Client: The site I care about has a tryptophan on a strand, just past a loop carrying a histidine. The target is a DUF4258 domain-containing protein from Flavobacterium: MITKEEAHDILKKYLGKKRRDYITISPVNEIQLKENKKILYGDYESEYLTVYIARYSALWGMEERGVVVYIAAETGDVLYSLSSHGWVEELE

My starting design is a 94-residue minibinder: GREEIMVELLREFLRKLGIELPEELLRAWVSSEPEDAAEDILDILEAAGFSKIANDPAFAAKLEFFLKQSEEDEPVIKKAAEELIEAAEKLLSQ

Backbone model:
């Protein structure tokens, strides 16, 4: 399994690749590990995976809005993200 | 059908909190086991800044209860959604 430190680095690299300007990003100590999470959306739909749950925020217009990101703990794959602004991103 | 009612009421609830999500995701949640759907919904509520709601056990129970109503008649589903909205509004007023 990757570490929380590795999950944090993966999120930062992912946001850099997407050229996503963020305001806040989960520090290592705020990244949560969830065992046996059922994946409800995307390429891994219906699988049970151990995931890291991390968050970042970004501006949507004049408002700061949060995004939750699920990262596969075994592989470091960014699985999908949920945004309060109506995004759902399938990630690899 | 009852799925359409559930999706619309879930959308209305989230819109009251300023959350607009794609129809495909809402349908995925409504068609999933309630406990699994609630996990995702609570995660996005916390990310959206509604930690009081997302971390309240009574609210989580009402959310799961609402999600379980997919086989009920429309009035039963609407009542569950109203109770969910009331629980959220009460927490926001504190």
């Amino acid at each position: 399994m990757i570490t929380k430190e590795e999950a944090h680095d993966i999120l930062k690299k992912y946001l850099g690749k997407k050229r996503r300007d963020y305001i806040t990003i989960s520090p290592v100590n705020e990244i949560q590990l969830k065992e046996n999470k059922k994946i409800l959306y995307g390429d891994y739909e219906s699988e049970y995976l151990t995931v890291y749950i991390a968050r970042y925020s970004a501006l949507w217009g004049m408002e700061e809005r949060g995004v939750v990101v699920y990262i596969a703990a075994e592989t470091g794959d960014v699985l999908y993200s949920l945004s309060s602004h109506g995004w759902v991103e399938e990630l690899e | 059908g009852r799925e359409e009612i559930m999706v619309e009421l879930l959308r209305e609830f989230l819109r009251k909190l300023g959350i607009e999500l794609p129809e495909e995701l809402l349908r995925a949640w409504v068609s999933s086991e309630p406990e699994d759907a609630a996990e995702d919904i609570l995660d996005i509520l916390e990310a959206a800044g509604f930690s009081k709601i997302a971390n309240d056990p009574a609210f989580a129970a009402k959310l799961e209860f609402f999600l379980k109503q997919s086989e009920e008649d429309e009035p039963v589903i609407k009542k569950a959604a109203e109770e969910l909205i009331e629980a959220a509004e009460k927490l926001l007023s504190q």

Consultant: The binder's second helix lies near that residue, the target's Trp87, while its third faces the target's Lys34, Lys37 and Arg55. However believable they look, all structures and binding effects here are computed, not measured.

Client: What about E20K? The binder's loop residue Glu20 makes backbone hydrogen bonds with the target's Ser84 and Gly86.

Consultant: It ranks about level with the parent, the best design so far, which stays. Lysine keeps both bonds, probably because they don't involve the side chain.

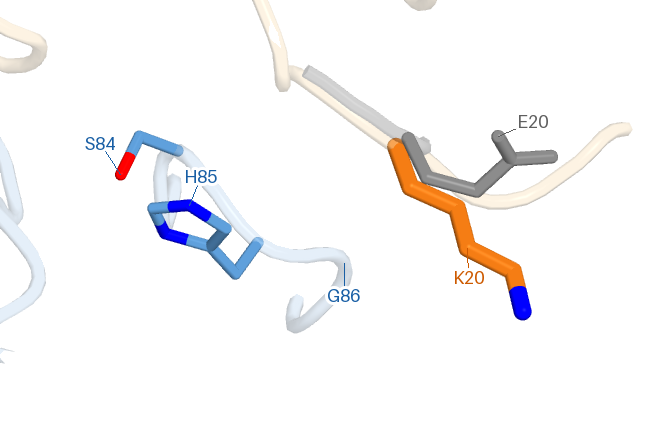
E20K near the target's Ser84, His85 and Gly86, with the old side chain gray, the new one orange and target residues blue. Here and below, any dashes link polar atoms that lie close in one sampled model; only those that persist from model to model count as bonds in the text.

Client: And P22N? Pro22, in the binder's second helix, rests against the target's Gly86 and Val88.

Consultant: Predicted binding is essentially unchanged, so proline stays. Asparagine hydrogen-bonds to the target's Gly86 backbone, perhaps offsetting the lost packing.

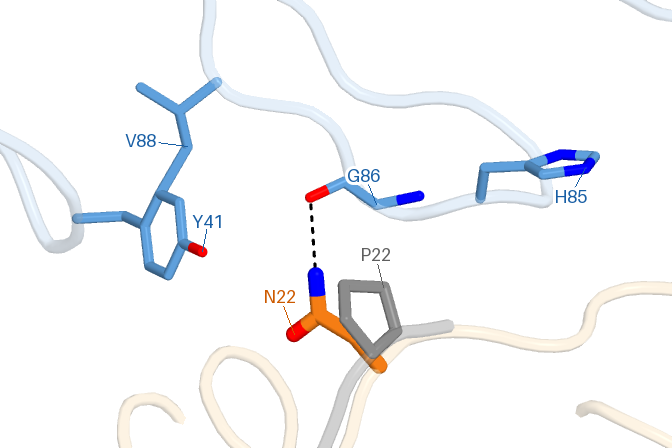
P22N beside the target's Tyr41, His85, Gly86 and Val88.

Client: In that helix, Glu24 lies against the target's Tyr41, and Ala28 grazes its Leu40. What does E24R/A28G do?

Consultant: It is predicted to stabilize the complex greatly and becomes the parent. Arginine keeps the target's Tyr41, reaches its Trp87 and forms a salt bridge with its Glu90, while glycine still only grazes. The binder's Pro22 and Leu25 also meet that tryptophan. A long, positive side chain plausibly suits this aromatic and acidic patch, though neither swap appears alone.

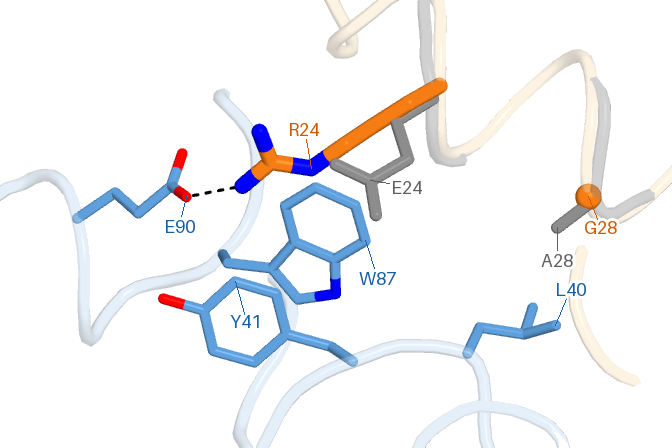
E24R/A28G with the target's Leu40, Tyr41, Trp87 and Glu90, the old binder overlaid on the new pose.

Client: How about E20M/S31K? The binder's Glu20 now bonds to the target's Ser84 backbone, and its Ser31 brushes the target's Lys38.

Consultant: This variant ranks far lower. Methionine bonds to the target's Gly86 backbone instead, lysine finds no lasting partner, and the binder's Pro22 and Arg24 leave the target's Trp87. Added positive charge near the target's Lys38 may hurt, but either swap could be responsible.

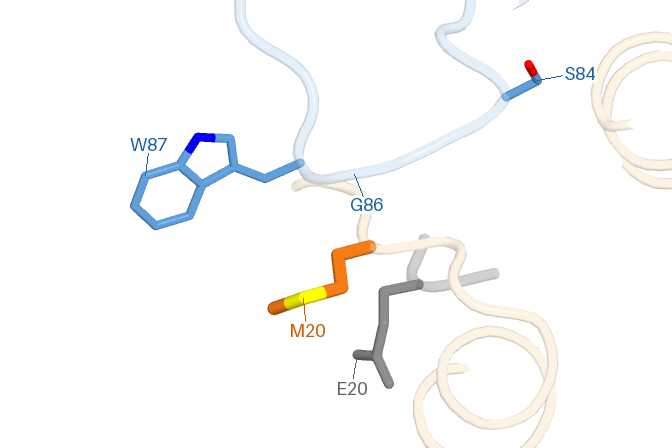
E20M near the target's Ser84, Gly86 and Trp87.

Client: What of L21F/S31M/D36E? The binder's loop residue Leu21 contacts the target's Ser84 and His85, Ser31 skims its Lys38, and Asp36, in the third helix, pairs with its Lys34.

Consultant: It is predicted to bind much more weakly. Phenylalanine moves onto the target's Leu82 and Gly86, methionine hardly engages, and glutamate turns to the target's Lys38. The binder's Arg24 loses the target's Trp87 and Glu90, so the bulkier ring may disturb its neighbors.

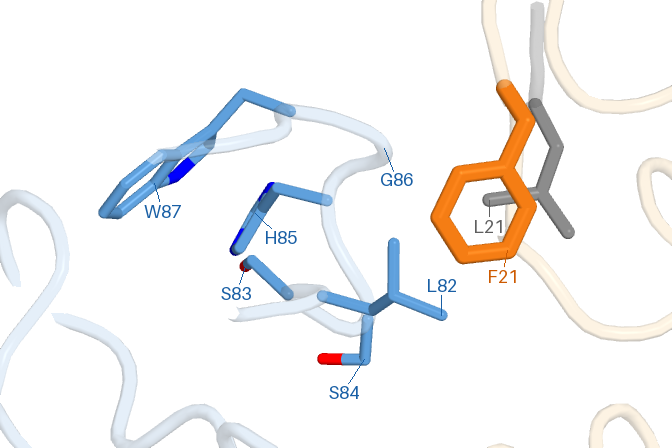
L21F beside the target's Leu82, Ser83, Ser84, His85, Gly86 and Trp87.

Client: And L21H/S32E/E71R? Besides Leu21, that changes two binder loop residues: Ser32, which brushes the target's Lys38 and Leu40, and Glu71, which has no regular partner.

Consultant: Together they are predicted to destabilize the complex severely. Histidine makes a backbone bond with the target's His85, glutamate pairs with its Lys38, and arginine stays unengaged. The binder shifts and its Pro22 and Arg24 come off the target's Trp87, possibly outweighing the new salt bridge.

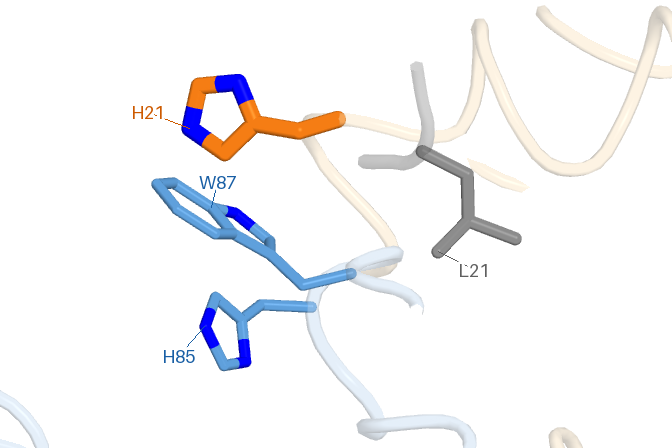
L21H near the target's His85 and Trp87, the old binder overlaid on the new pose.

Client: What if L21H alone replaces the leucine lying against the target's Ser84 and His85?

Consultant: Again the variant ranks far below the parent. The same backbone bond forms, the binder shifts, and the same contacts with the target's Trp87 disappear. This swap is sufficient for a large drop here, perhaps because leucine's packing holds the loop in place.

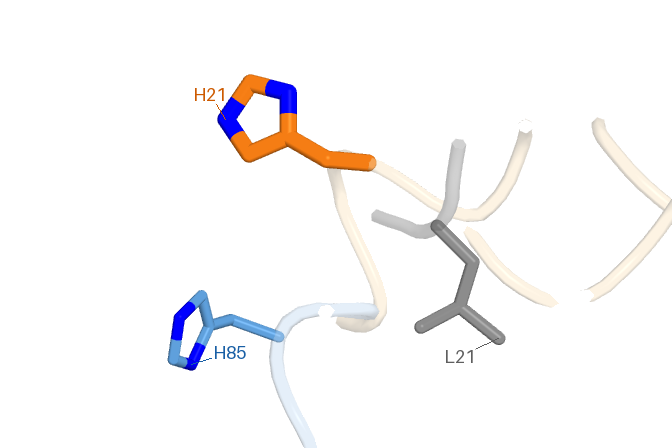
L21H beside the target's His85, the old binder overlaid on the new pose.

Client: And S32E alone, where the binder's serine skims the target's Lys38 and Leu40?

Consultant: It is predicted to bind more tightly, and it becomes the parent. Glutamate still only skims those residues, so its direct contacts don't explain the gain, though negative charge may suit the nearby lysines. Elsewhere, the binder's Asp43 gains a hydrogen bond to the target's Tyr70, and its Glu46 meets the target's Arg55.

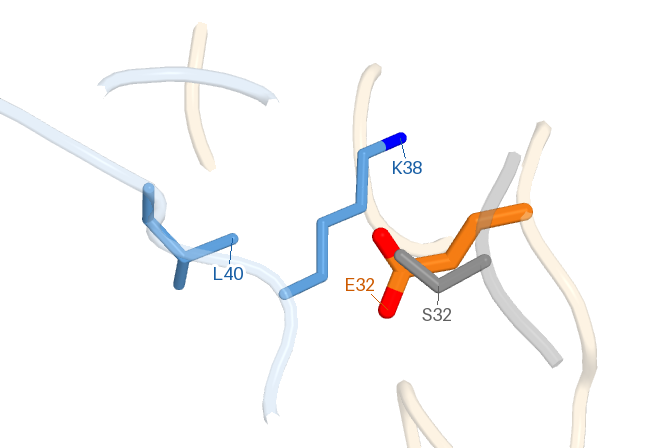
S32E near the target's Lys38 and Leu40.

Client: How does L21H fare on this parent, whose Leu21 touches just the target's His85?

Consultant: It ranks much lower. Histidine bonds to the target's His85 backbone, but the binder's Pro22 and Arg24 again lose the target's Trp87, a likely cost.

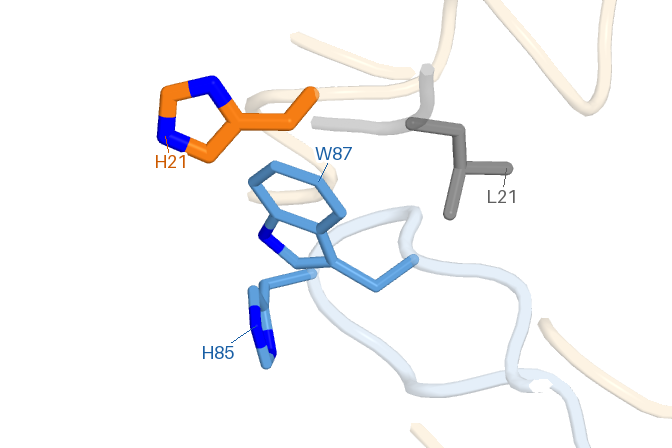
L21H with the target's His85 and Trp87, the old binder overlaid on the new pose.

Client: What about L21H/I44F/K90E? Alongside that leucine, the binder's Ile44, in the third helix, touches the target's Leu82, while its Lys90, in the sixth, has no steady contact.

Consultant: The combination is predicted to stabilize the complex, and all three swaps carry forward. Phenylalanine covers the target's Leu82, Ser83 and Ser84. Histidine keeps its backbone bond and now lies against the target's Trp87, while glutamate stays unengaged. Since L21H alone ranks far lower, the gain needs one or both companions. The ring's broader packing is the likelier explanation, but nothing isolates it.

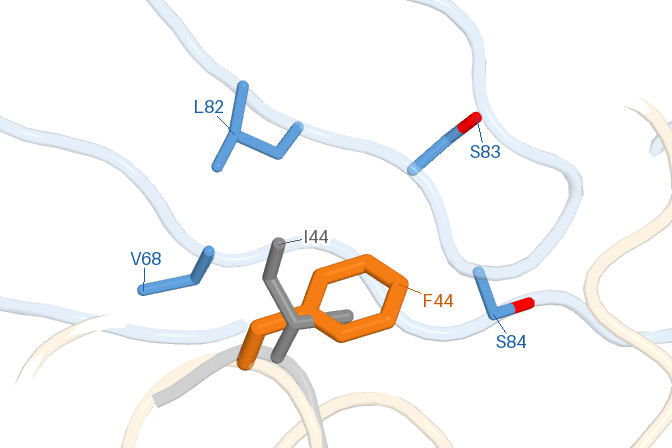
I44F beside the target's Val68, Leu82, Ser83 and Ser84.

Client: In the binder's third helix, Asp40 forms salt bridges with the target's Lys34 and Lys37, and Asp43 with its Arg55. What happens with D40L/D43P?

Consultant: Predicted binding is far weaker, and the binder has no reliable placement. Neither replacement can form those salt bridges, and proline may also distort the helix.

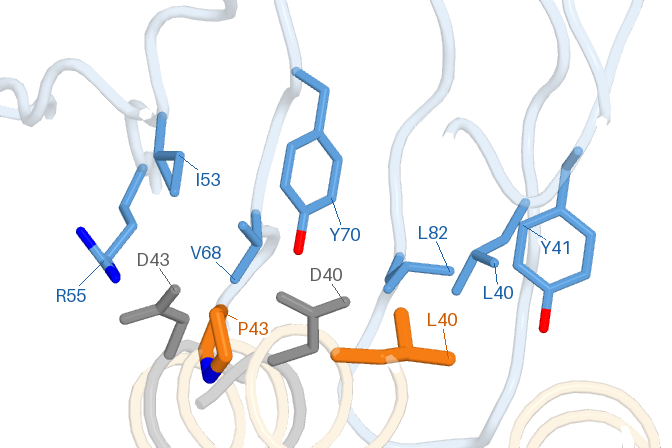
D40L/D43P with the target's Leu40, Tyr41, Ile53, Arg55, Val68, Tyr70 and Leu82.

Client: And D40Y/D43N, at those same salt-bridging aspartates?

Consultant: That ranks far lower too, with the binder's position uncertain. Both replacements can hydrogen-bond and neither is proline, which suggests that negative charge matters at one or both positions.

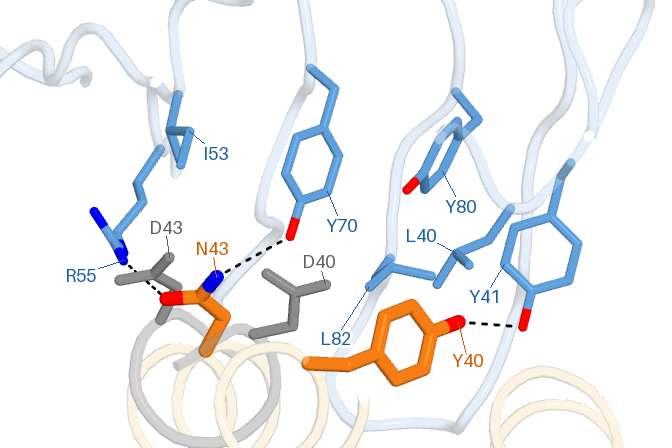
D40Y/D43N with the target's Leu40, Tyr41, Ile53, Arg55, Tyr70, Tyr80 and Leu82.

Client: How about E20H/E46Q? The binder's Glu20 now pairs with the target's Arg65, sits near its like-charged Glu63 and bonds to its His85 backbone. The binder's Glu46 rests on the target's Arg55.

Consultant: The pair is predicted to destabilize the complex sharply. Glutamine hydrogen-bonds to the target's Arg55, but histidine merely brushes its His85, and the binder's His21 loses both partners. Glu20's salt bridge may now anchor the binder loop, although both swaps remove an acid beside an arginine.

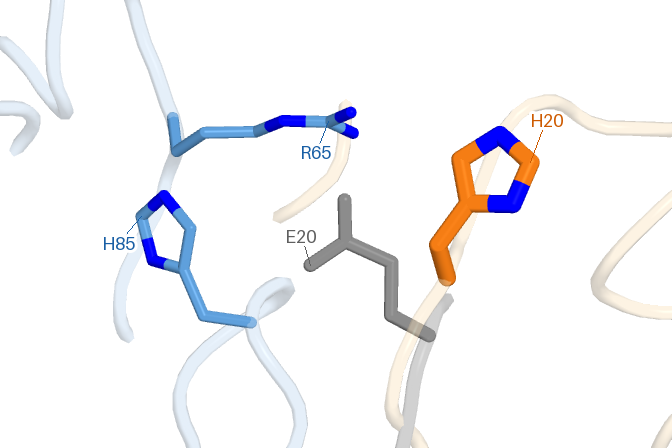
E20H near the target's Arg65 and His85.

Client: And S31T? The binder's Ser31 now has a backbone hydrogen bond to the target's Lys38.

Consultant: The ranking hardly moves, so serine stays. Threonine keeps that bond and adds another to the same lysine, while the binder's His21 loses the target's Trp87. The changes may cancel.

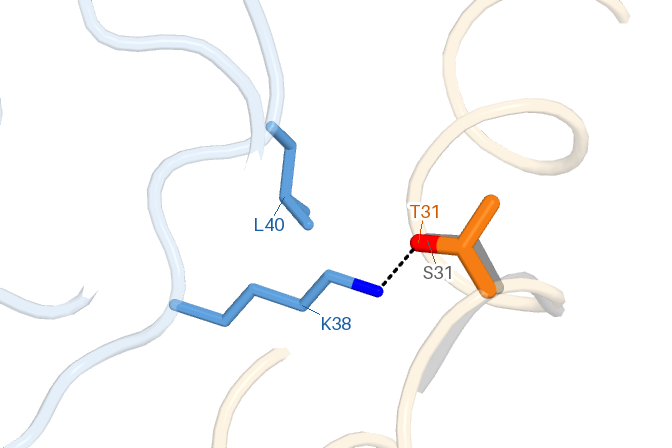
S31T beside the target's Lys38 and Leu40.

Client: What does W29D do? Trp29, in the binder's second helix, only grazes the target's Leu40 and Leu82.

Consultant: The variant is predicted to bind far more weakly and cannot be placed with confidence. Such light contacts don't explain that. The tryptophan may support the binder's own fold, which a small, charged residue would do poorly.

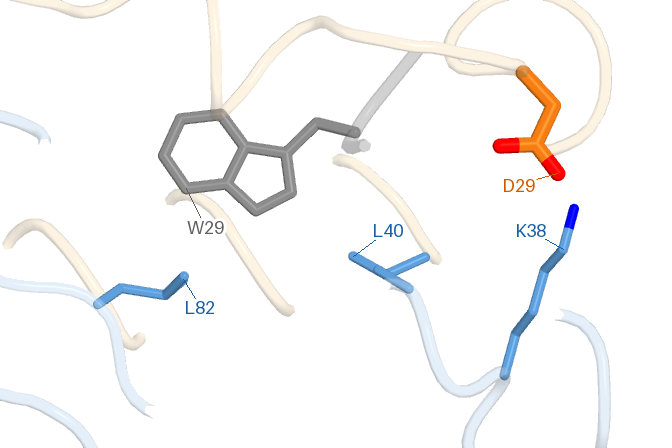
W29D with the target's Lys38, Leu40 and Leu82, the variant overlaid on the parent's pose.

Client: And L25F/E32I/E46Q? The binder's Leu25 contacts the target's Leu82 and Gly86, with a backbone bond to its Tyr41. Glu32 now pairs with the target's Lys37 and touches its Leu40, and Glu46 lies on its Arg55.

Consultant: It ranks far lower, with no dependable binding arrangement. Phenylalanine may crowd the leucine's space, and two acids facing positive residues are gone, but the effects can't be separated.

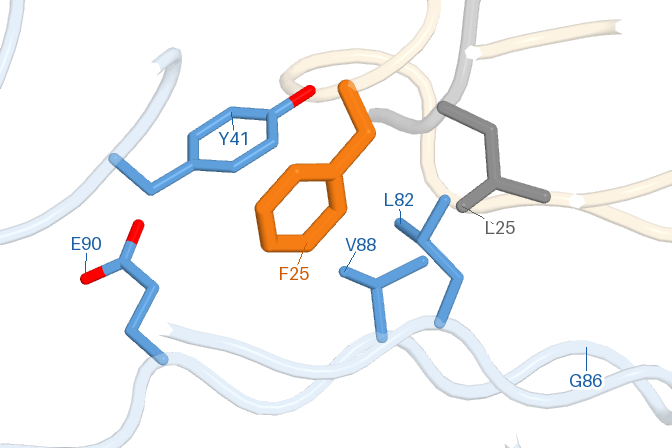
L25F near the target's Tyr41, Leu82, Gly86, Val88 and Glu90.

Client: Which design comes out best overall?

Consultant: The one carrying L21H/E24R/A28G/S32E/I44F/K90E, which ranks far higher than the start and has a confidently predicted interface: GREEIMVELLREFLRKLGIEHPERLLRGWVSEEPEDAAEDILDFLEAAGFSKIANDPAFAAKLEFFLKQSEEDEPVIKKAAEELIEAAEELLSQ

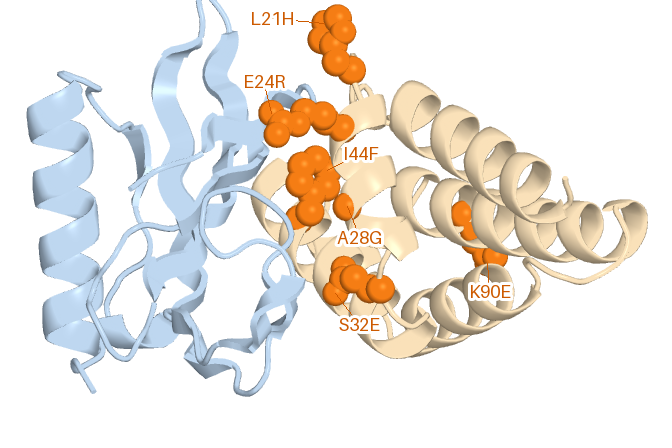
The final complex, target pale blue and binder pale orange, with side chains that differ from the start as orange spheres.

Client: So what does this target want from a binder?

Consultant: The predictions favor acids facing the target's Lys34, Lys37 and Arg55, supplied by the binder's Glu32, Glu39, Asp40, Asp43 and Glu46, plus its Glu20 opposite the target's Arg65. They favor arginine at binder position 24, by the target's Tyr41 and Glu90, and hydrophobic cover for the target's Leu82 from the binder's Leu25 and Phe44. Contact with the target's Trp87 often accompanies higher rank, though S31T loses it without evident cost.

They disfavor removing the binder's Asp40 and Asp43 together or turning its Trp29 into aspartate. Binder position 31 tolerates serine or threonine, while long side chains appear there only in lower-ranking combinations. At binder position 21, they favor keeping leucine unless histidine comes with I44F/K90E.